# Following a minibinder against a DUF4160 protein, one replacement at a time

The target is a DUF4160 domain-containing protein from Sphingomonadaceae, and the sequence shown may be one domain of it.

Target: MPTIWREANLRIMIYTDDHAPPHVHVFGNGETKIALTGQNGQAEVVRIVGADLRESRRALEIVREKRDYLIEKWNDIHG

Starting minibinder, 76 residues: SKYSRAEVVRALVRRIIREINGGGGEVDENDPAFEIAFLIAIRIVNRHHPGDDDEEIELTEEIIREIIREVRRALA

The site on the target includes strand residues His23, Lys33, Ala35 and the run Glu44, Val45, Val46, Arg47 and Ile48. Helices supply Leu53, Arg57, Leu60 and Arg64, and loops add Pro21, Gln39, Asn40, Ala51 and Asp52. The surface therefore mixes hydrophobic side chains with polar and charged ones.

Every structure and binding outcome described here is computed, and none is an experimental measurement. Each step makes one replacement in the binder and compares the result with the running best. At first that is the starting design, which has no reliably predicted position on the target.

## Step 1: E7Y

E7Y exchanges an acidic side chain in the binder's first helix for an aromatic one. With the starting position uncertain, Glu7 has no assignable partners. Bearing E7Y, the binder is predicted to bind the target with about the same strength. Its placement remains uncertain, so there are no contacts to interpret, and the starting design stays.

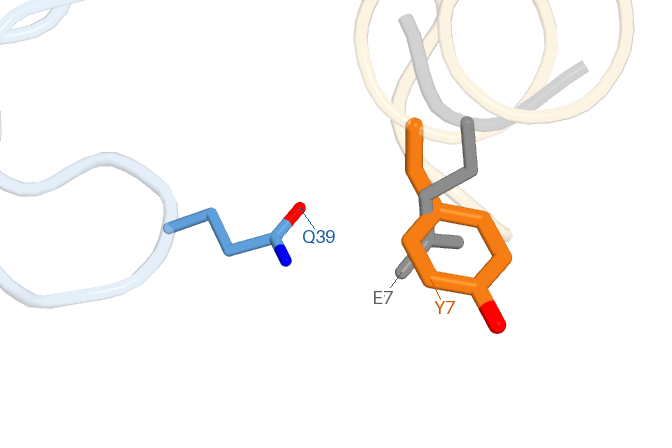
E7Y is shown with target Gln39, with the old side chain in gray, the new one in orange and the target residue in blue. Throughout, dashed lines are the polar contacts of just the one model drawn; the text counts only contacts that most of the models share.

## Step 2: N46R

N46R puts a long, positive arginine in the binder's second helix, in place of a neutral asparagine whose contacts are unknown at this stage. Under N46R, the interface is expected to become weaker. The variant cannot be placed reliably either. Extra positive charge may be unwelcome at a site rich in arginine, though no contact confirms this. Asn46 is retained.

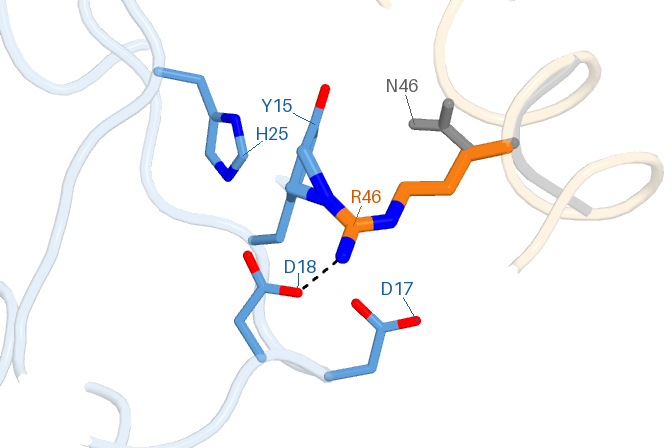
N46R is shown with target Tyr15, Asp17, Asp18 and His25, with the old binder superimposed on the new pose.

## Step 3: L39E

L39E turns a hydrophobic residue of the second helix into an acid. What the binder's Leu39 touches cannot yet be said. The prediction for L39E is a regression from the running best. No trustworthy complex emerges. One possible reason is that this position prefers a nonpolar side chain, since a carboxylate is costly to remove from water. Leucine stays.

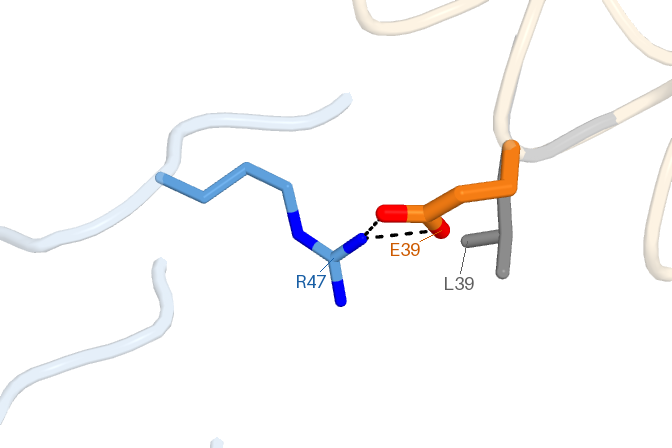
L39E is shown with target Arg47, with the old binder superimposed on the new pose.

## Step 4: R43L

R43L replaces the binder's Arg43, also in the second helix and without defined partners, with a shorter, nonpolar leucine. It leaves the modelled hold on the target looser than that of the running best. The binding arrangement is still unresolved, so contacts cannot explain the loss, and the replacement is dropped.

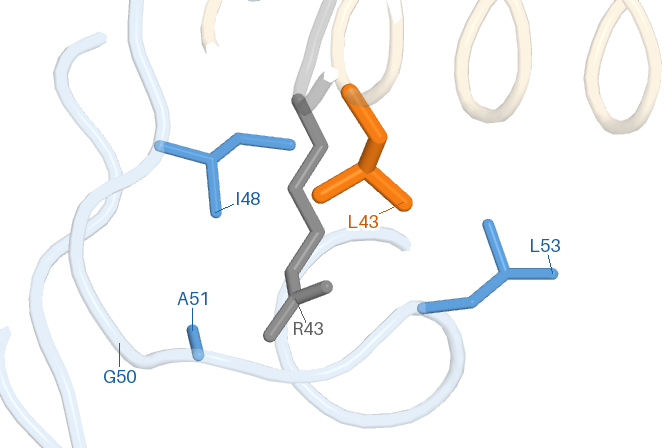
R43L is shown with target Ile48, Gly50, Ala51 and Leu53.

## Step 5: R43H

R43H replaces the same arginine, its contacts still unknown, with a compact and mostly neutral ring. Against the running best, R43H likely loses on predicted binding. Again the binder has no dependable placement. Since leucine and histidine both fall short, the position may benefit from arginine's reach or charge, and the binder keeps Arg43.

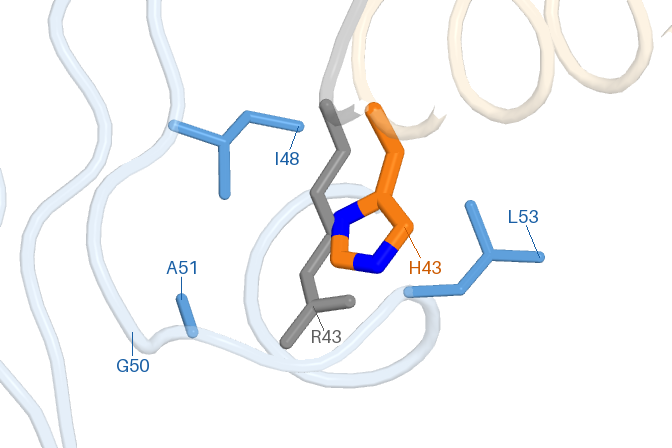
R43H is shown with target Ile48, Gly50, Ala51 and Leu53.

## Step 6: P50R

P50R swaps a rigid proline in a binder loop for a flexible, charged arginine. Pro50 has no contacts that can be trusted in the starting design. With P50R, the binder is computed to bind less strongly. The variant's position is unsettled too, which leaves the cause open. The starting design remains the running best.

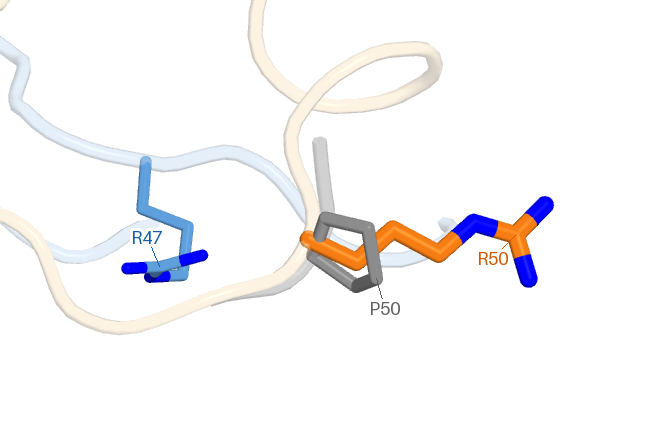
P50R is shown with target Arg47.

## Step 7: A6V

A6V enlarges Ala6, in the binder's first helix and so far without known partners, by two methyl groups. Under A6V, the interface is predicted to become stronger. The binder now takes up a well-defined position, with its Val6 resting against target Val46. The branched side chain probably covers nonpolar surface on the strand that alanine is too small to reach. A6V is carried forward.

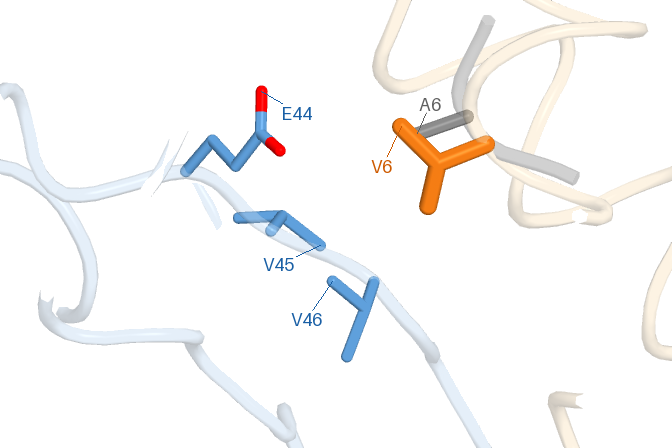
A6V is shown with target Glu44, Val45 and Val46.

## Step 8: P50R

P50R is now made in the binder carrying A6V, where Pro50 has a backbone hydrogen bond with target Arg47. The computed result for P50R is an improvement on the running best.

Arg50 keeps that hydrogen bond, and the differences appear elsewhere. The binder's Lys2 and Tyr3 both come to lie against target Pro21, and Tyr3 also meets target Val46, while the binder's Asp53 loses its packing against target Lys33. The altered loop may let the binder settle differently, a benefit that perhaps needs Val6 in place first. The contrast with step 6 shows how the effect of a replacement can depend on the rest of the sequence. P50R joins A6V in the running best.

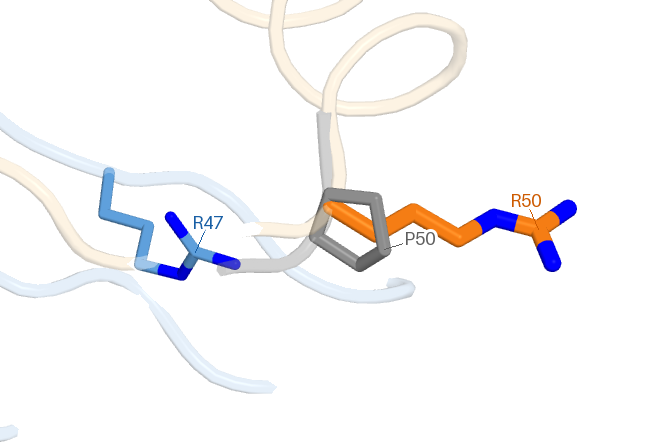
P50R is shown with target Arg47.

## Step 9: R10P

R10P places proline in the first helix. The binder's Arg10 lies against target Gln39, hydrogen-bonds to it, and forms a salt bridge with target Glu44. R10P leaves the predicted hold on the target far looser. The binder can no longer be positioned with confidence. Losing arginine's polar contacts is a likely cause, and proline, which lacks a backbone amide hydrogen, may also disturb the helix. Arg10 stays.

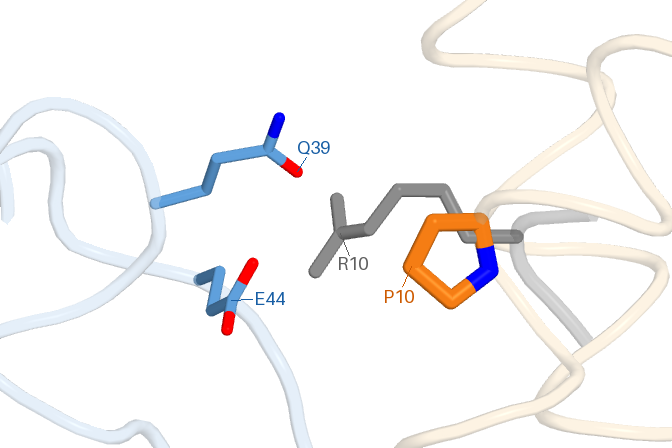
R10P is shown with target Gln39 and Glu44, with the variant superimposed on the earlier design's pose.

## Step 10: E29N

E29N shortens and neutralizes a binder loop residue that only grazes target Gln39. Against the running best, E29N likely ties on modelled binding. Asn29 makes a hydrogen bond to target Gln39, but such a bond may earn little if it merely replaces bonds to water. The replacement is not adopted.

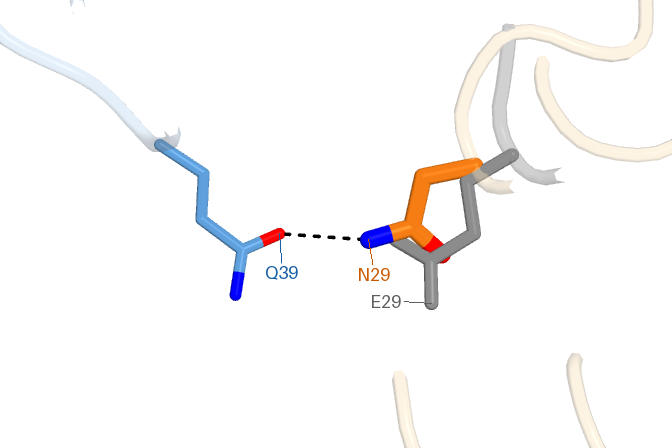
E29N is shown with target Gln39.

## Step 11: Y3R

Y3R changes the loop at the binder's N terminus, where Tyr3 nestles against target Pro21, Ala35 and Val46. Bearing Y3R, the binder is expected to bind less strongly. Arg3 finds no lasting partner, and the binder's Lys2 loses its contact with target Pro21. A flexible, charged side chain apparently cannot reproduce tyrosine's particular fit on this largely nonpolar patch. Tyr3 is kept.

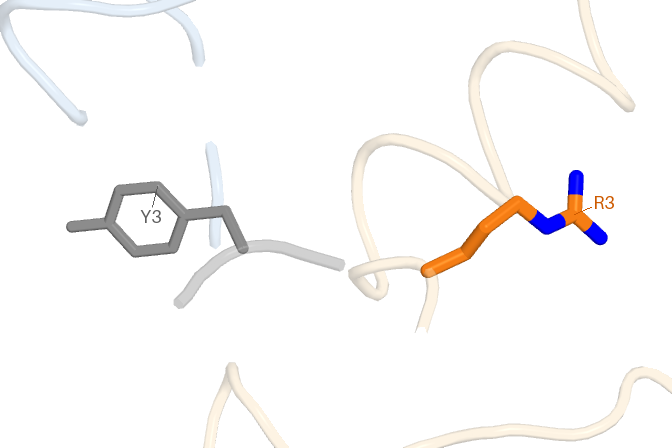
Y3R is shown with the old binder superimposed on the new pose and no target residue near enough to draw.

## Step 12: D53N

D53N removes the charge from a binder loop residue while preserving its size. Asp53 forms salt bridges with target Lys33 and Arg47 and also rests against the latter. Under D53N, the modelled interface becomes weaker. Asn53 has no consistent contact with the target. Because the two side chains are so alike in shape, the negative charge is probably what matters here. The binder keeps Asp53.

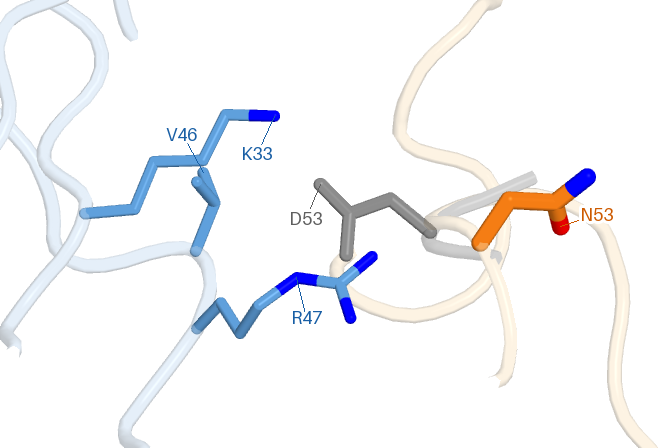
D53N is shown with target Lys33, Val46 and Arg47.

## Step 13: L39G

L39G strips the side chain from the binder's Leu39, which now reaches from the second helix to target Val45 and Arg57. The prediction for L39G is a large regression from the running best. The complex loses its defined arrangement. Glycine offers nothing to pack with and tends to destabilize helices. Together with the earlier glutamate result, this suggests a need for hydrophobic bulk, and Leu39 stays.

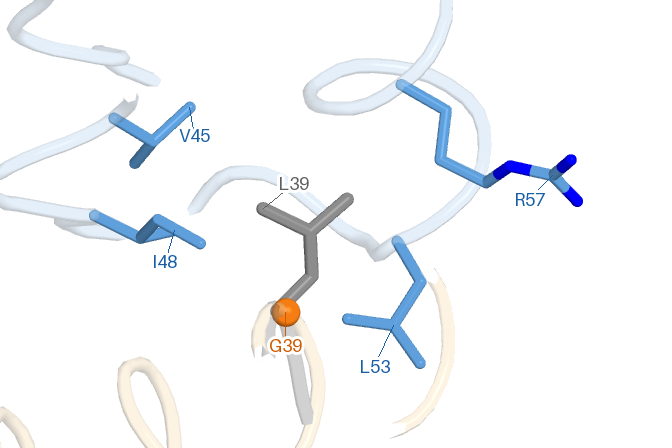
L39G is shown with target Val45, Ile48, Leu53 and Arg57, with the variant superimposed on the earlier design's pose.

## Step 14: H49N

H49N puts a smaller amide in place of the binder's His49, a loop residue with no persistent target contact. It leaves the computed hold on the target far tighter than that of the running best. Asn49 does not consistently touch the target either, so direct contacts do not explain the gain. Asparagine readily adopts turn conformations and may help shape the loop that carries the binder's Asp52 and Asp53, but that is conjecture. H49N is carried forward with A6V and P50R.

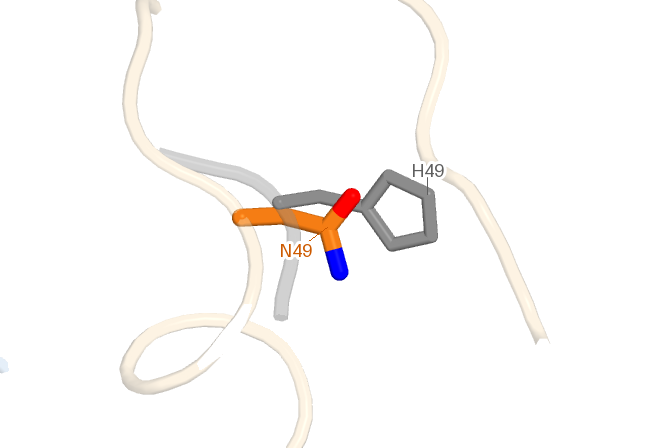
H49N is shown with no target residue near enough to draw.

## Step 15: D53Y

D53Y introduces a bulky, neutral ring where the binder's Asp53 pairs with the positive charges of target Lys33 and Arg47. Against the running best, D53Y likely loses by a wide margin on predicted binding. No reliable placement survives. As with asparagine, the missing charge is a plausible cause, and tyrosine's size may add a problem of fit. Aspartate is retained.

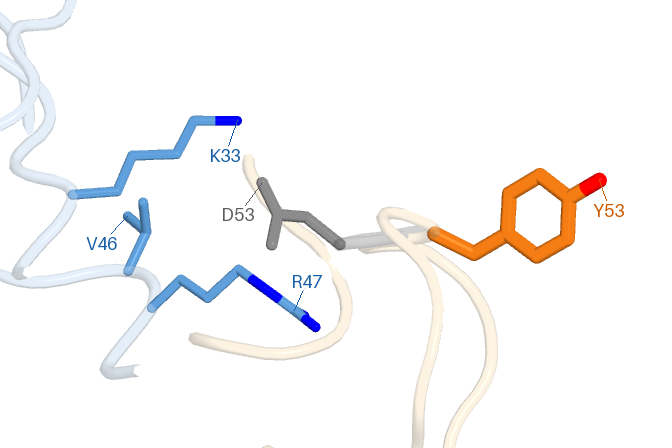
D53Y is shown with target Lys33, Val46 and Arg47.

## Step 16: Y3F

Y3F removes the hydroxyl from the binder's Tyr3, which still sits against target Pro21, Ala35 and Val46. Bearing Y3F, the binder is predicted to bind far less strongly.

Phe3 touches the same target residues, and the binder's Ile42 even gains a contact with target Val46, so the contacts do not account for the loss. The hydroxyl may help orient the ring or suit a partly solvated edge, although no hydrogen bond to the target is identified for it. A conservative replacement can preserve the packing partners and still fare poorly. Tyr3 stays.

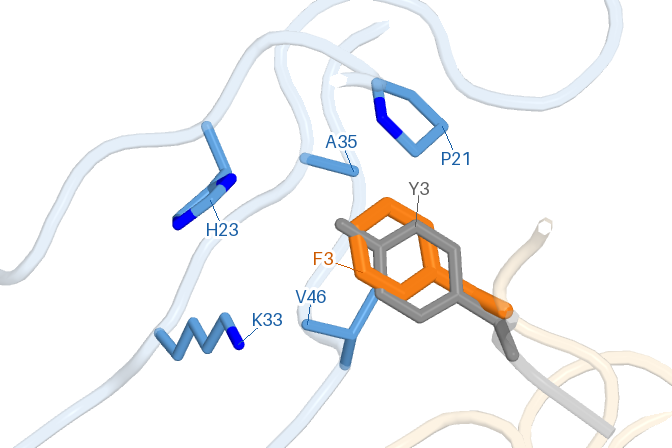
Y3F is shown with target Pro21, His23, Lys33, Ala35 and Val46.

## Step 17: R10Q

R10Q substitutes a shorter, neutral glutamine for the binder's Arg10, which hydrogen-bonds to target Gln39 and pairs with target Glu44. Under R10Q, the interface is expected to become much weaker. The binder's position becomes uncertain. Glutamine is comfortable in helices, so this result suggests that helix damage was not proline's only problem: arginine's charge and reach probably matter in themselves. The replacement is dropped.

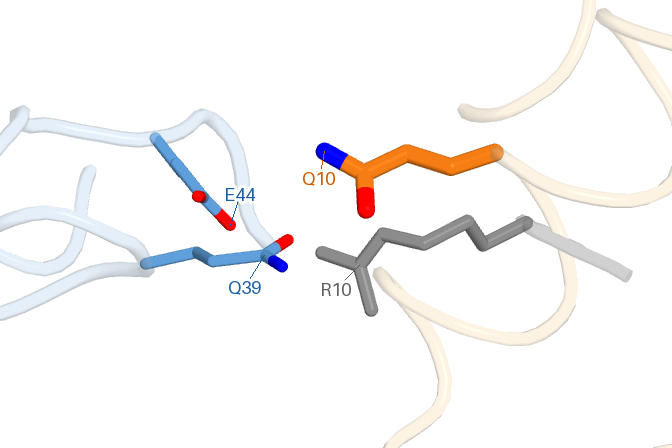
R10Q is shown with target Gln39 and Glu44.

## Step 18: D52P

D52P puts proline in place of the binder's Asp52, a loop residue that forms a salt bridge with target Arg47. The computed result for D52P is a regression from the running best. Pro52 makes no sustained contact with the target. The lost charge pair is a likely reason, though this replacement cannot separate it from proline's restriction of the backbone. Asp52 is kept.

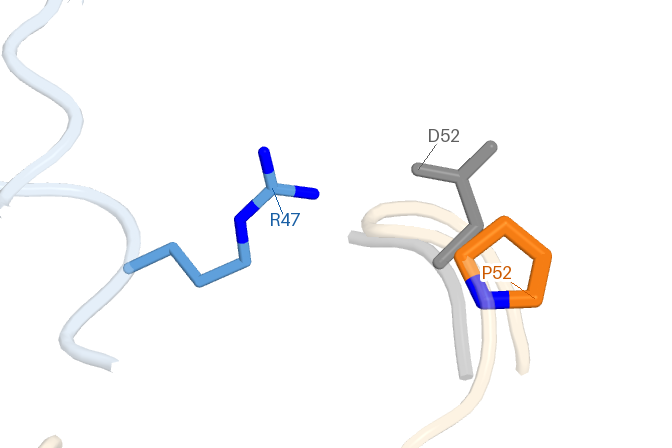
D52P is shown with target Arg47.

## The overall best design

The best design carries A6V, H49N and P50R. It has a confidently modelled interface and is predicted to bind far better than the starting design.

Final sequence: SKYSRVEVVRALVRRIIREINGGGGEVDENDPAFEIAFLIAIRIVNRHNRGDDDEEIELTEEIIREIIREVRRALA

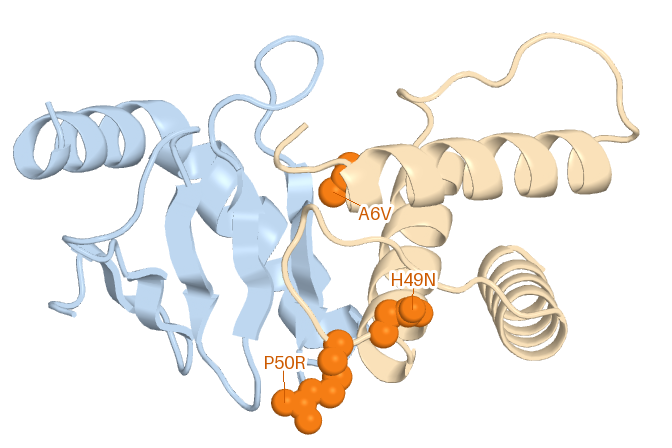
The whole final complex is shown with the target in pale blue, the binder in pale orange and the side chains that differ from the start as orange spheres.

## What this target wants from a binder

The predictions favor hydrophobic side chains over the target's strand and the helix beside it. Valine at binder position 6 covers target Val46, and leucine at 39 meets target Val45, Leu53 and Arg57. The binder's Ile36, Ile40 and Ile42 extend this packing to target Arg57, Leu53 and Ile48, respectively, although no step tests them. At position 3, against target Pro21, Ala35 and Val46, tyrosine is preferred to both arginine and phenylalanine.

Around that packing, the predictions favor complementary charges: arginine at binder position 10 for target Glu44 and Gln39, aspartate at 52 for target Arg47, and aspartate at 53 for target Lys33 and Arg47. The binder's untested Glu35 adds a salt bridge with target Arg64. Its Arg43 and Asn46 hydrogen-bond to the backbone of target Ala51 and Ile48, respectively, and appear worth keeping, though their alternatives are tried only before the binder has a defined position.

In the binder loop, the predictions favor Asn49 and, once Val6 is present, Arg50, even though neither gains a target contact of its own. They argue against neutralizing positions 10, 52 or 53, putting proline at 10 or 52, removing or charging the side chain at 39, and assuming that any aromatic ring will serve at position 3.